What a four-helix minibinder needs on the leucine-rich face of YceD

The surface covered here is mostly greasy, with charge around it. The target is the large ribosomal RNA subunit accumulation protein YceD. Its centre is a loop rich in leucine, proline and valine, flanked by helix and strand residues, with acidic side chains on one side and a second hydrophobic helix further off. The binder is a 90-residue minibinder made of four helices. Every structure and every outcome below was computed by a prediction model; nothing was measured at the bench.

Target sequence: MVSARRSFEGALPIAALSRLCGVLADTDGQLQYGLDFGRDELGISYVDVHVQASLALVCQRTLEPFMLPVAVDTRLGLIRQEHDEAGLPPDCEPLLVAEDGRLNPADVIEDELLLALPLVPVNPDSSLPDEVTGHEPDRSGEGRSESPFAVLRELKK
Starting binder: QSERERYFLKLLKEKIEVRARRRPASPESLLEILVRLFAEAAKLLPDFDWRMMRAIFRELRKEGLLAGIDGDEEDEELLRQFEEKLRERQ

Predicted structure:
């Protein structure tokens, strides 16, 4: 049985994902997911990960909770060894699987959500547009800086 | 402040652990992950500075997440490498 595809679809309680719950303001609710396993024309095994979730986060500007919609659509190329990464298509992220070949679907879903969450969540309904403050054509006031702090100052008001 | 820092550090730690599992450690890949994540944080976190970066590096070393970069390097060398990578992205 060489052509069998395996697909898993359903809902998963957010509270079941302990690492994700550690960064959420509220763990009520469920997410929707799809995992489609297959093999491409080059013989590379993959899993397509689809997740739809509404996650409770604390806005870092207002310190009030808000719901952030998160949608993930990612192809993960299954590799057995690090050097196999070179054979993956450019739009395929590597996923190193253990020698026994086991893959925990809930862990994959949780990983994708953790990667998708913003490090500094800000409620878009309460935010002003980003301000472009760092570059004026006039450079006569301050000397140039080549340090990482110059990069950071450019991102701040 | 400490609550914002706690959320940031916790999520950053989780992101690094996920990426390390997907791309087994090499010094360059871990450093590139850190540069990307810190650049994103610097855009959105107005209080981000070098003191916060040092605290993050210290926490990551305590958890063993920096061993793949260079197991015996000093924090100052890691910060220098990080500064170099940030300059390359300009």

The central target loop is Leu117 to Pro121, with Leu114 and Leu115 beside it. The acidic residues are Glu82, Glu85, Asp111 and Glu112, and the outlying helix carries Pro148, Val151, Leu152 and Leu155. Helix 1 of the binder does most of the work. Each step below was compared with the reference, meaning the best design up to that point, which at first was the starting binder.

1. Tyr7→Val, in helix 1, was combined with Asp49→Glu, in the loop before helix 3. Together they were predicted to leave binding about unchanged, so the reference stayed. Tyr7 had packed against the target's Val23, Leu119 and Pro121, and its side chain had hydrogen-bonded to the backbone of Pro118. Val7 kept only Val23, as expected of a smaller side chain with no hydroxyl. Residue 49 had no steady target contact in either form. The contacts lost at position 7 don't explain the level result.

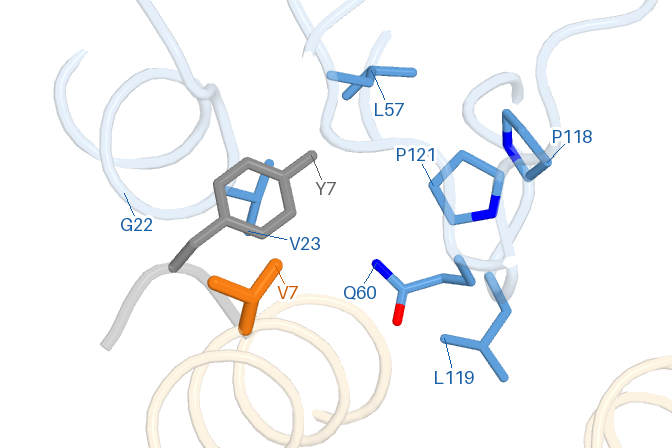
Close-up of Tyr7→Val, with the old side chain in gray, the new one in orange and target residues including Val23, Pro118, Leu119 and Pro121 in blue. These views use one predicted model apiece and draw its polar contacts as dashes; only those that persist from model to model count as bonds in the text.

2. Leu45→Asn changed the loop after helix 2. The mutation was expected neither to help nor to hurt, and the reference was kept. Leu45 had packed on the target's Val120, and Asn45 still did. Asparagine is polar and a poorer match for valine, but this contact probably sits far enough out to tolerate it. Elsewhere, the binder's Leu12 lost its packing on Leu119.

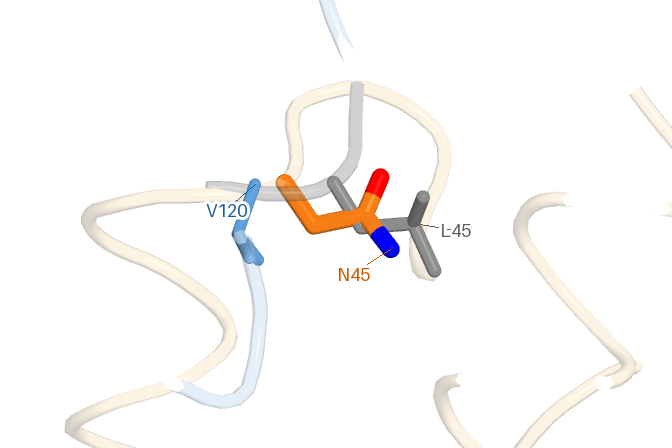
Close-up of Leu45→Asn beside the target's Val120.

3. Arg23→Gln, near the end of helix 1, was predicted to make no real difference, and the reference carried on unaltered. Arg23 had formed salt bridges with the target's Glu85 and Glu93 and packed on Pro94. Gln23 has no charge, so both salt bridges went, but it hydrogen-bonded to Glu85 and still packed on Pro94. That hydrogen bond may have made up for part of the loss.

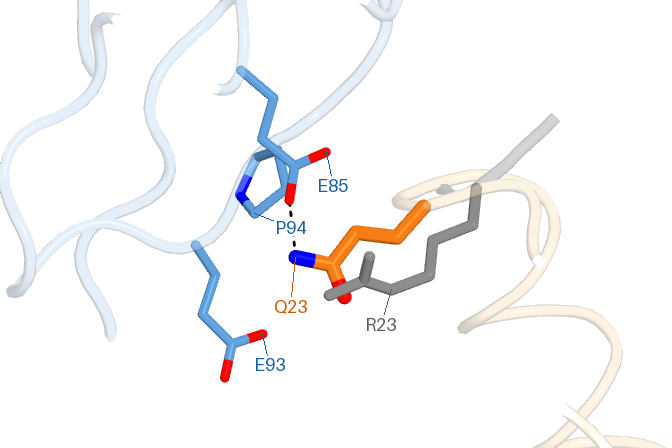
Close-up of Arg23→Gln with the target's Glu85, Glu93 and Pro94.

4. Lys10→His and Arg21→Glu, both in helix 1, were made together. Binding was predicted to hold steady, and the reference was not replaced. His10 kept lysine's packing on the target's Gly22 and Val23. At position 21, a salt bridge with Asp111 gave way to two negative charges near each other, which should be unfavorable. The old arginine, however, had also sat close to the target's Arg19, so removing that repulsion may have offset the damage.

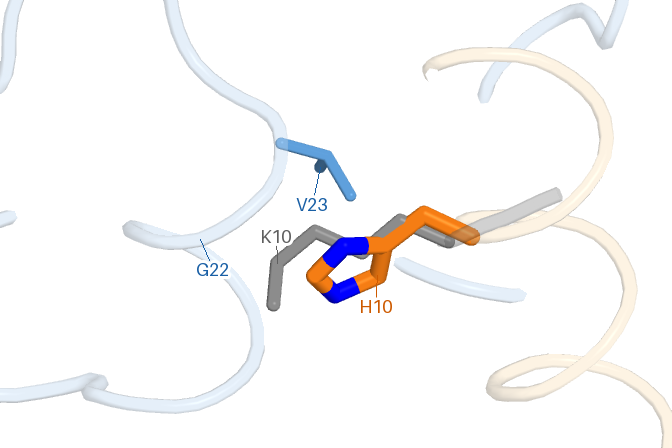
Close-up of Lys10→His with the target's Gly22 and Val23.

5. Lys15→Gln, in the middle of helix 1, came with Glu83→Leu, in helix 4. The pair was predicted to improve binding and became the new reference. Lys15 had hydrogen-bonded to the backbone of the target's Leu114, Leu115 and Leu117, and packed on Leu115 and Leu119. Gln15 kept the bonds to Leu114 and Leu117 and the packing on Leu115. Leu83 only grazed Pro148, where Glu83 had packed. One plausible reason is that an uncharged side chain is easier to bury among leucines, but the two mutations were not separated.

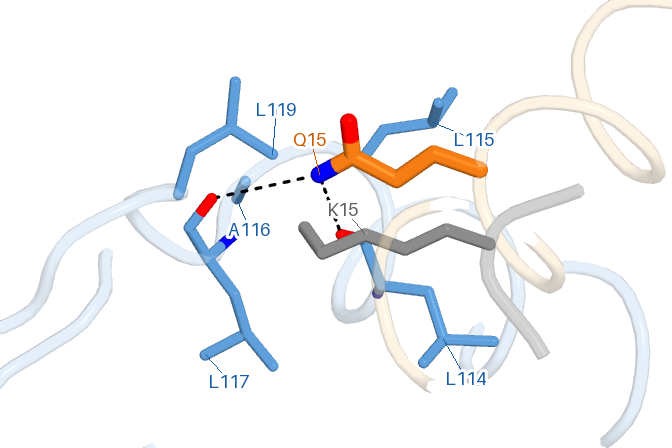
Close-up of Lys15→Gln among the target's Leu114, Leu115, Ala116, Leu117 and Leu119.

6. Trp50→Tyr, in helix 3, was joined by Leu86→Met, in helix 4. This step was predicted to impair binding, so the reference remained. Trp50 had no steady target contact in the reference, whereas Tyr50 packed on the target's Leu152 and Leu155, and Met86 packed on Phe149. But the pose shifted, and helix 2 and the loop after it lost contacts with Arg61 and Val120. The new contacts on the outlying helix may not have repaid that loss.

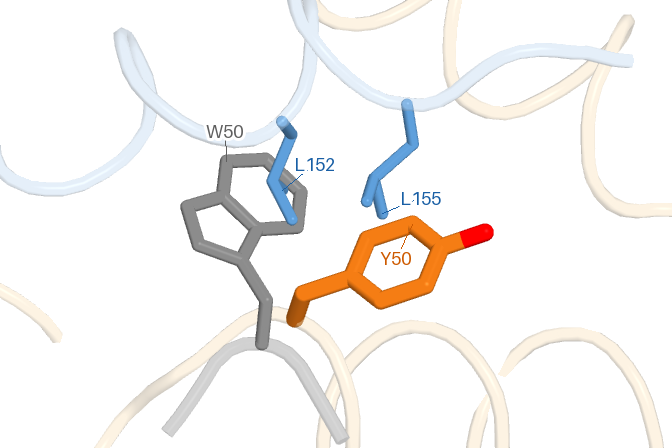
Close-up of Trp50→Tyr, the old binder laid onto the new pose, with the target's Leu152 and Leu155.

7. Arg4→Ser and Tyr7→Phe, both early in helix 1, were expected to hurt binding, and the reference stood. Arg4 had packed on the target's Gln60 and hydrogen-bonded to its backbone; the much shorter Ser4 kept only a hydrogen bond to Gln60. Phe7 gave up the bond to Pro118's backbone but still packed on Val23 and Pro121, and added Leu57. Lost reach at position 4 is a possible cause, though this step can't separate it from the lost hydroxyl.

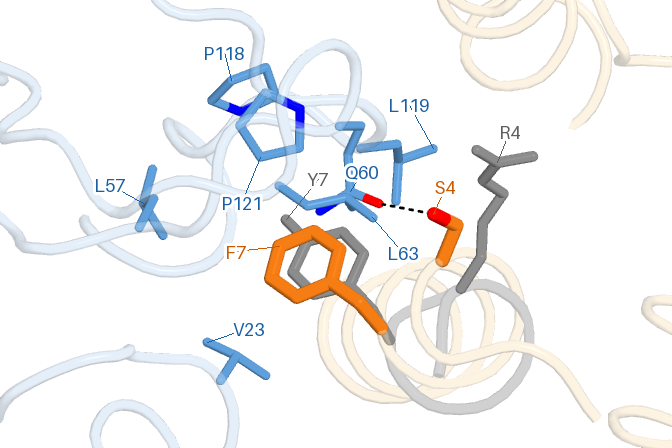
Close-up of Tyr7→Phe and Arg4→Ser with target residues including Leu57, Gln60, Pro118 and Pro121.

8. Gln15→Lys restored the original residue at position 15, alongside Glu76→Asp in helix 4. The combination was predicted to diminish binding, and the reference kept Gln15. Lys15 regained its hydrogen bond to the backbone of the target's Leu115 and its packing on Leu119, so a count of contacts would have pointed the other way. Residue 76 touched nothing on the target in either form. The result fits the idea that a charge is costly here, though the mutation at 76 clouds it.

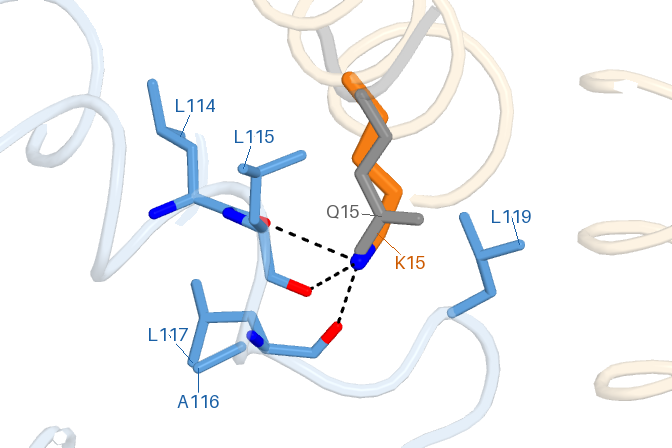
Close-up of Gln15→Lys among the target's Leu114, Leu115, Ala116, Leu117 and Leu119.

9. Pro24→Gly, in the loop between helices 1 and 2, was the only mutation. It was predicted to boost binding by a large margin and became the new reference. Residue 24 itself did little: Pro24 had grazed the target's Glu82 and Glu85, and Gly24 grazed Glu82 and Leu96. Glycine is far more flexible than proline, which may have let the helices settle better. In the shifted pose, Tyr7 and Phe8 packed on Leu119 and Leu11 on Leu114, while Arg23 lost its contacts with Glu93 and Pro94.

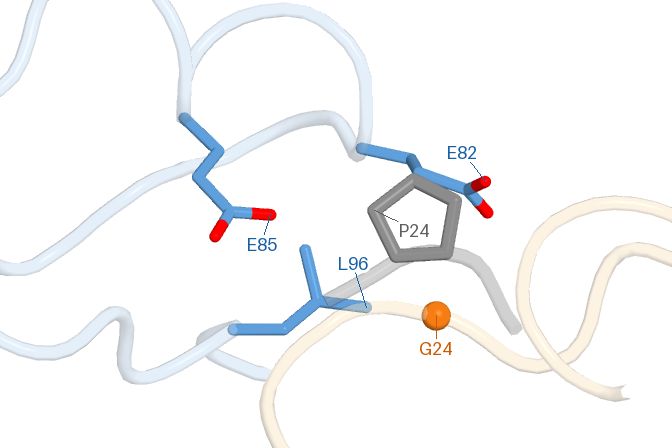
Close-up of Pro24→Gly with the target's Glu82, Glu85 and Leu96.

10. Ser29→Thr, in helix 2, was predicted to leave binding much as it was, and the reference held. Ser29 had hydrogen-bonded to the target's Glu82, and Thr29 did the same. Both side chains carry a hydroxyl, which probably accounts for the even result.

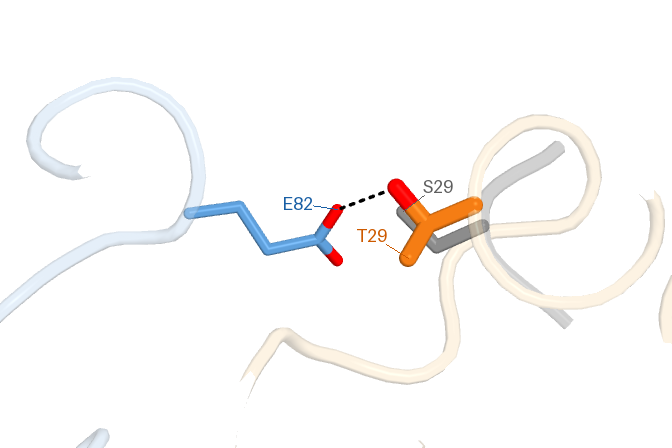
Close-up of Ser29→Thr with the target's Glu82.

11. Phe38→Leu, also in helix 2, was predicted to impair binding, and the reference was retained. Neither side chain had a steady contact with the target, so the interface doesn't explain the drop. Phe38 may instead help the binder's own helices pack together, a job that the smaller leucine could do less well.

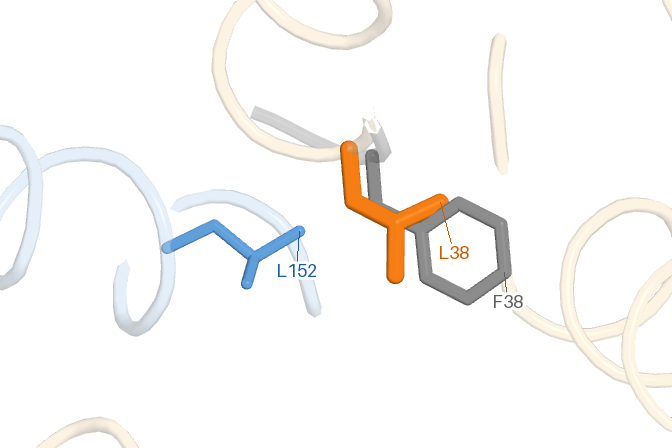
Close-up of Phe38→Leu with the target's Leu152.

12. Glu14→His, in helix 1, was paired with Lys43→Arg, in helix 2. Together they were expected to hurt, and the reference went forward as before. His14 still packed on the target's Arg19 and Leu114, as Glu14 had, but without a full negative charge to suit Arg19, which may be what mattered. Arg43 gained packing on Glu136, while Tyr7 and Phe8 lost theirs on Leu119.

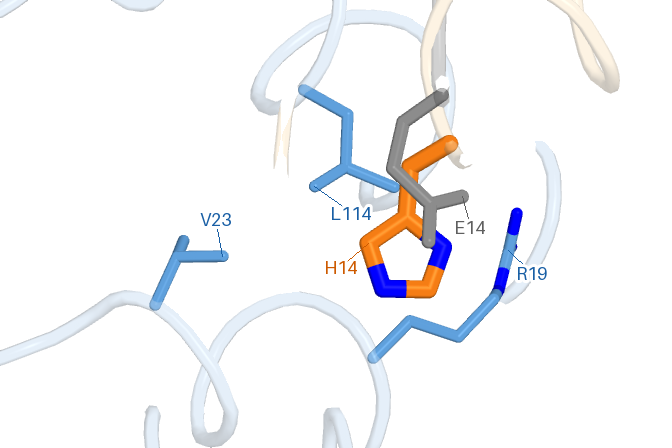
Close-up of Glu14→His with the target's Arg19, Val23 and Leu114.

13. Tyr7→Phe returned, this time with Ser29→Thr. The predicted effect on binding was close to nil, so the reference did not move. Phe7 lost the hydrogen bond to Pro118's backbone and the packing on Leu119, but kept the target's Val23, Leu57 and Pro121. Thr29 again held its bond to Glu82. The aromatic ring probably does more here than the hydroxyl.

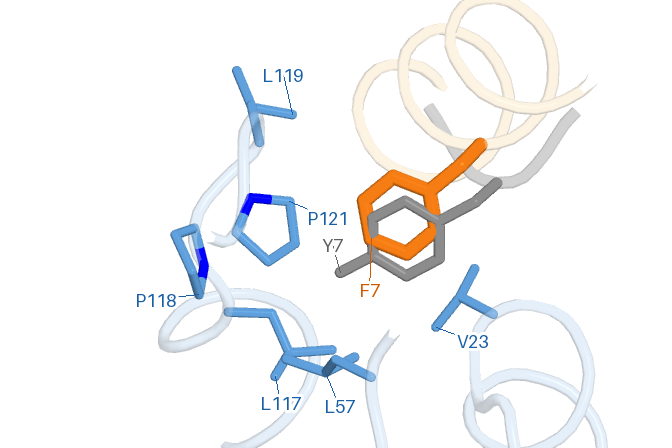
Close-up of Tyr7→Phe with target residues including Val23, Leu57, Pro118, Leu119 and Pro121.

14. Tyr7→Phe was next combined with Leu44→Val, in helix 2. Binding was again predicted to be about level, and the reference persisted. Phe7 showed the same losses and the same retained contacts as in the previous step. Val44 kept leucine's packing on the target's Leu119 and added Val120, so a slightly smaller greasy side chain seems to serve there.

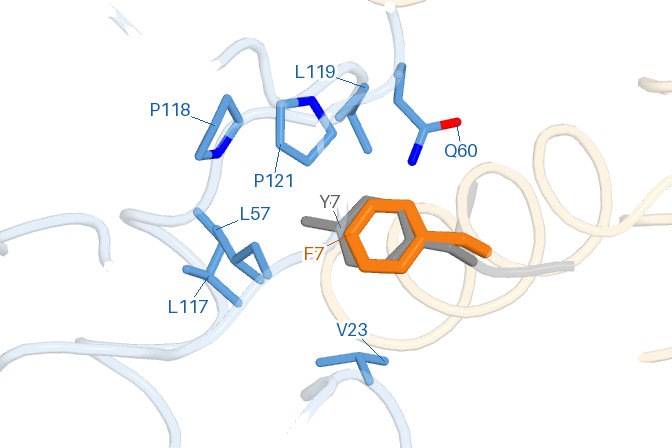
Close-up of Tyr7→Phe with target residues including Val23, Leu57, Gln60, Pro118 and Pro121.

15. Asp49→Lys, in the loop before helix 3, was predicted to impair binding severely, and the reference was left in place. Neither residue had a steady contact with the target, so the contacts don't account for the size of the drop. The mutation reverses a charge, which may disturb the binder itself. The pose did shift, and Ser26 lost its hydrogen bond to the target's Glu82.

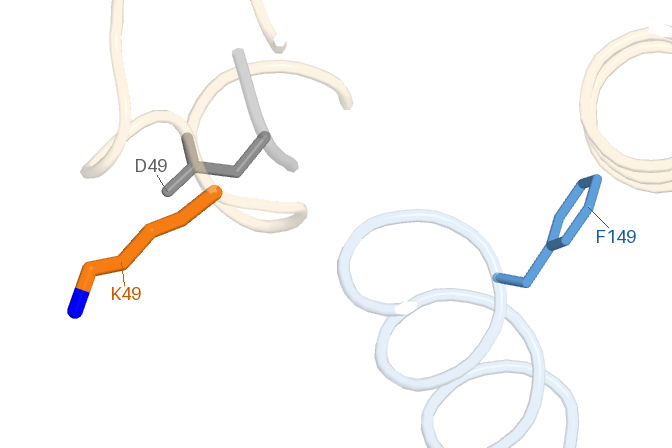
Close-up of Asp49→Lys with the target's Phe149.

16. Glu14→Leu was made with Arg87→Ala, in helix 4. The pair was predicted to diminish binding greatly, and the reference survived. Leu14 still packed on the target's Arg19 but lost Leu114, and it offers no negative charge to the arginine, which is the likeliest reason on this side. Ala87 gained packing on Phe149, and its share in the drop is unknown.

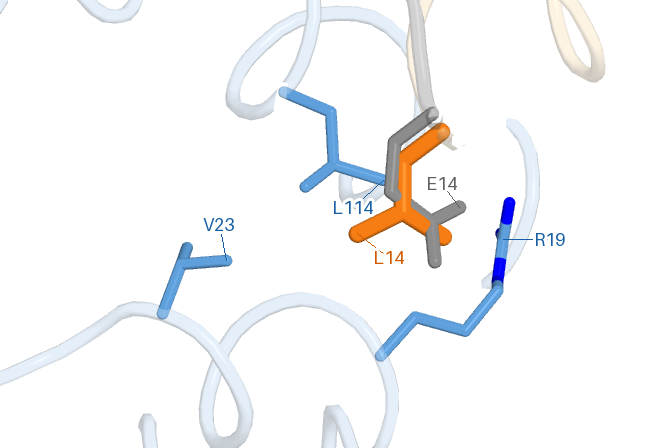
Close-up of Glu14→Leu with the target's Arg19, Val23 and Leu114.

17. Gln15→Val was tried with Lys43→Tyr. They were predicted to impair binding, leaving the reference as it was. Gln15 had hydrogen-bonded to the backbone of the target's Leu114 and Leu117; Val15, which cannot form such bonds through its side chain, merely brushed Leu114 and Leu115. That loss is a reasonable explanation. Tyr43 made no steady target contact, but its effect was not isolated.

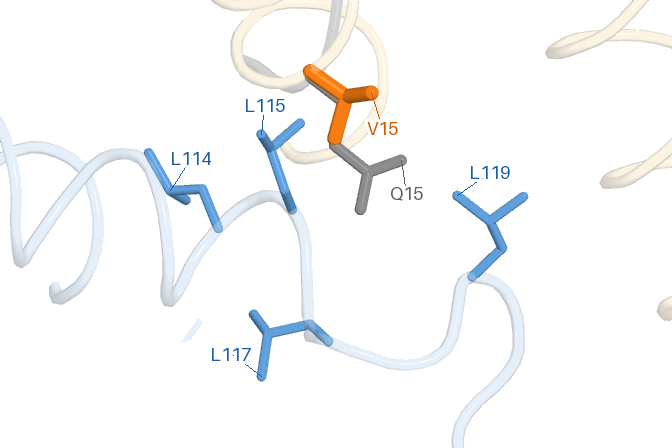
Close-up of Gln15→Val with the target's Leu114, Leu115, Leu117 and Leu119.

18. Leu11→Ala, in helix 1, was joined by Phe38→Tyr, in helix 2. The two were expected to hurt binding, and the reference was unchanged. Leu11 had packed on the target's Leu114, Leu117 and Leu119, whereas the small Ala11 only skimmed Val23. That lost greasy surface probably contributed, but position 38 had proved sensitive before, so the blame can't be assigned.

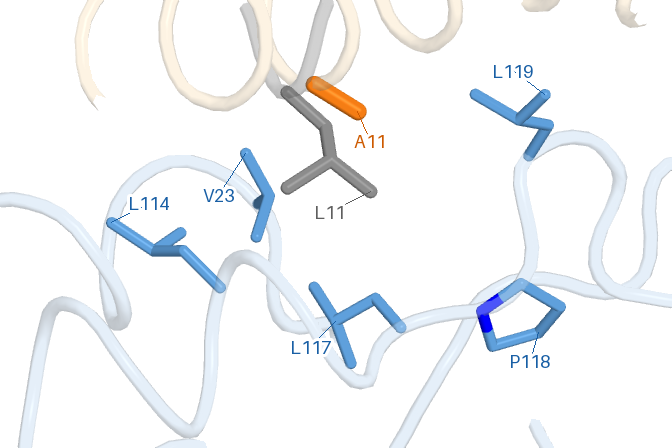
Close-up of Leu11→Ala with the target's Val23, Leu114, Leu117, Pro118 and Leu119.

The best design overall was therefore the reference from step 9, which carries Lys15→Gln, Pro24→Gly and Glu83→Leu. It was predicted to bind far better than the starting binder.

Final binder: QSERERYFLKLLKEQIEVRARRRGASPESLLEILVRLFAEAAKLLPDFDWRMMRAIFRELRKEGLLAGIDGDEEDEELLRQFLEKLRERQ

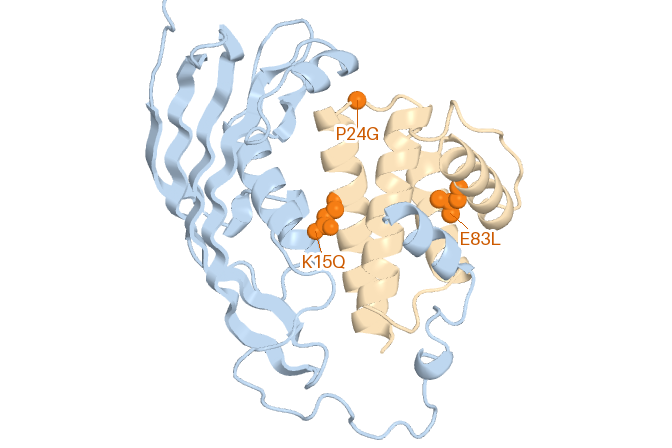
The whole final complex, target in pale blue and binder in pale orange, with the side chains that differ from the start shown as orange spheres.

What this target wants, according to the predictions, is a greasy helix 1 laid along Leu114 to Pro121, with polar groups placed where the target can use them. Position 11 appears to want a large hydrophobic side chain, though alanine was tested only alongside a change at 38. Position 7 accepts phenylalanine in place of tyrosine in the final background, and even valine came out level in the starting one. Position 15 favors glutamine, neutral but able to hydrogen-bond to the target's backbone; lysine and valine both came out behind it, always with a partner mutation. Position 14 favors glutamate facing Arg19, with the same caveat. Position 29 needs a hydroxyl near Glu82, as far as serine and threonine can show. Arginine at 23 suits the acidic patch, but glutamine matched it in the starting design.

The clearest single gain came from glycine in the loop at 24, which hardly touches the target. The predictions also favor leaving Phe38 alone and avoiding a positive charge at 49, although neither residue makes steady contact. The broader lesson is that added contacts did not reliably mean better predicted binding, so the binder's own fold and pose deserve as much care as its interface.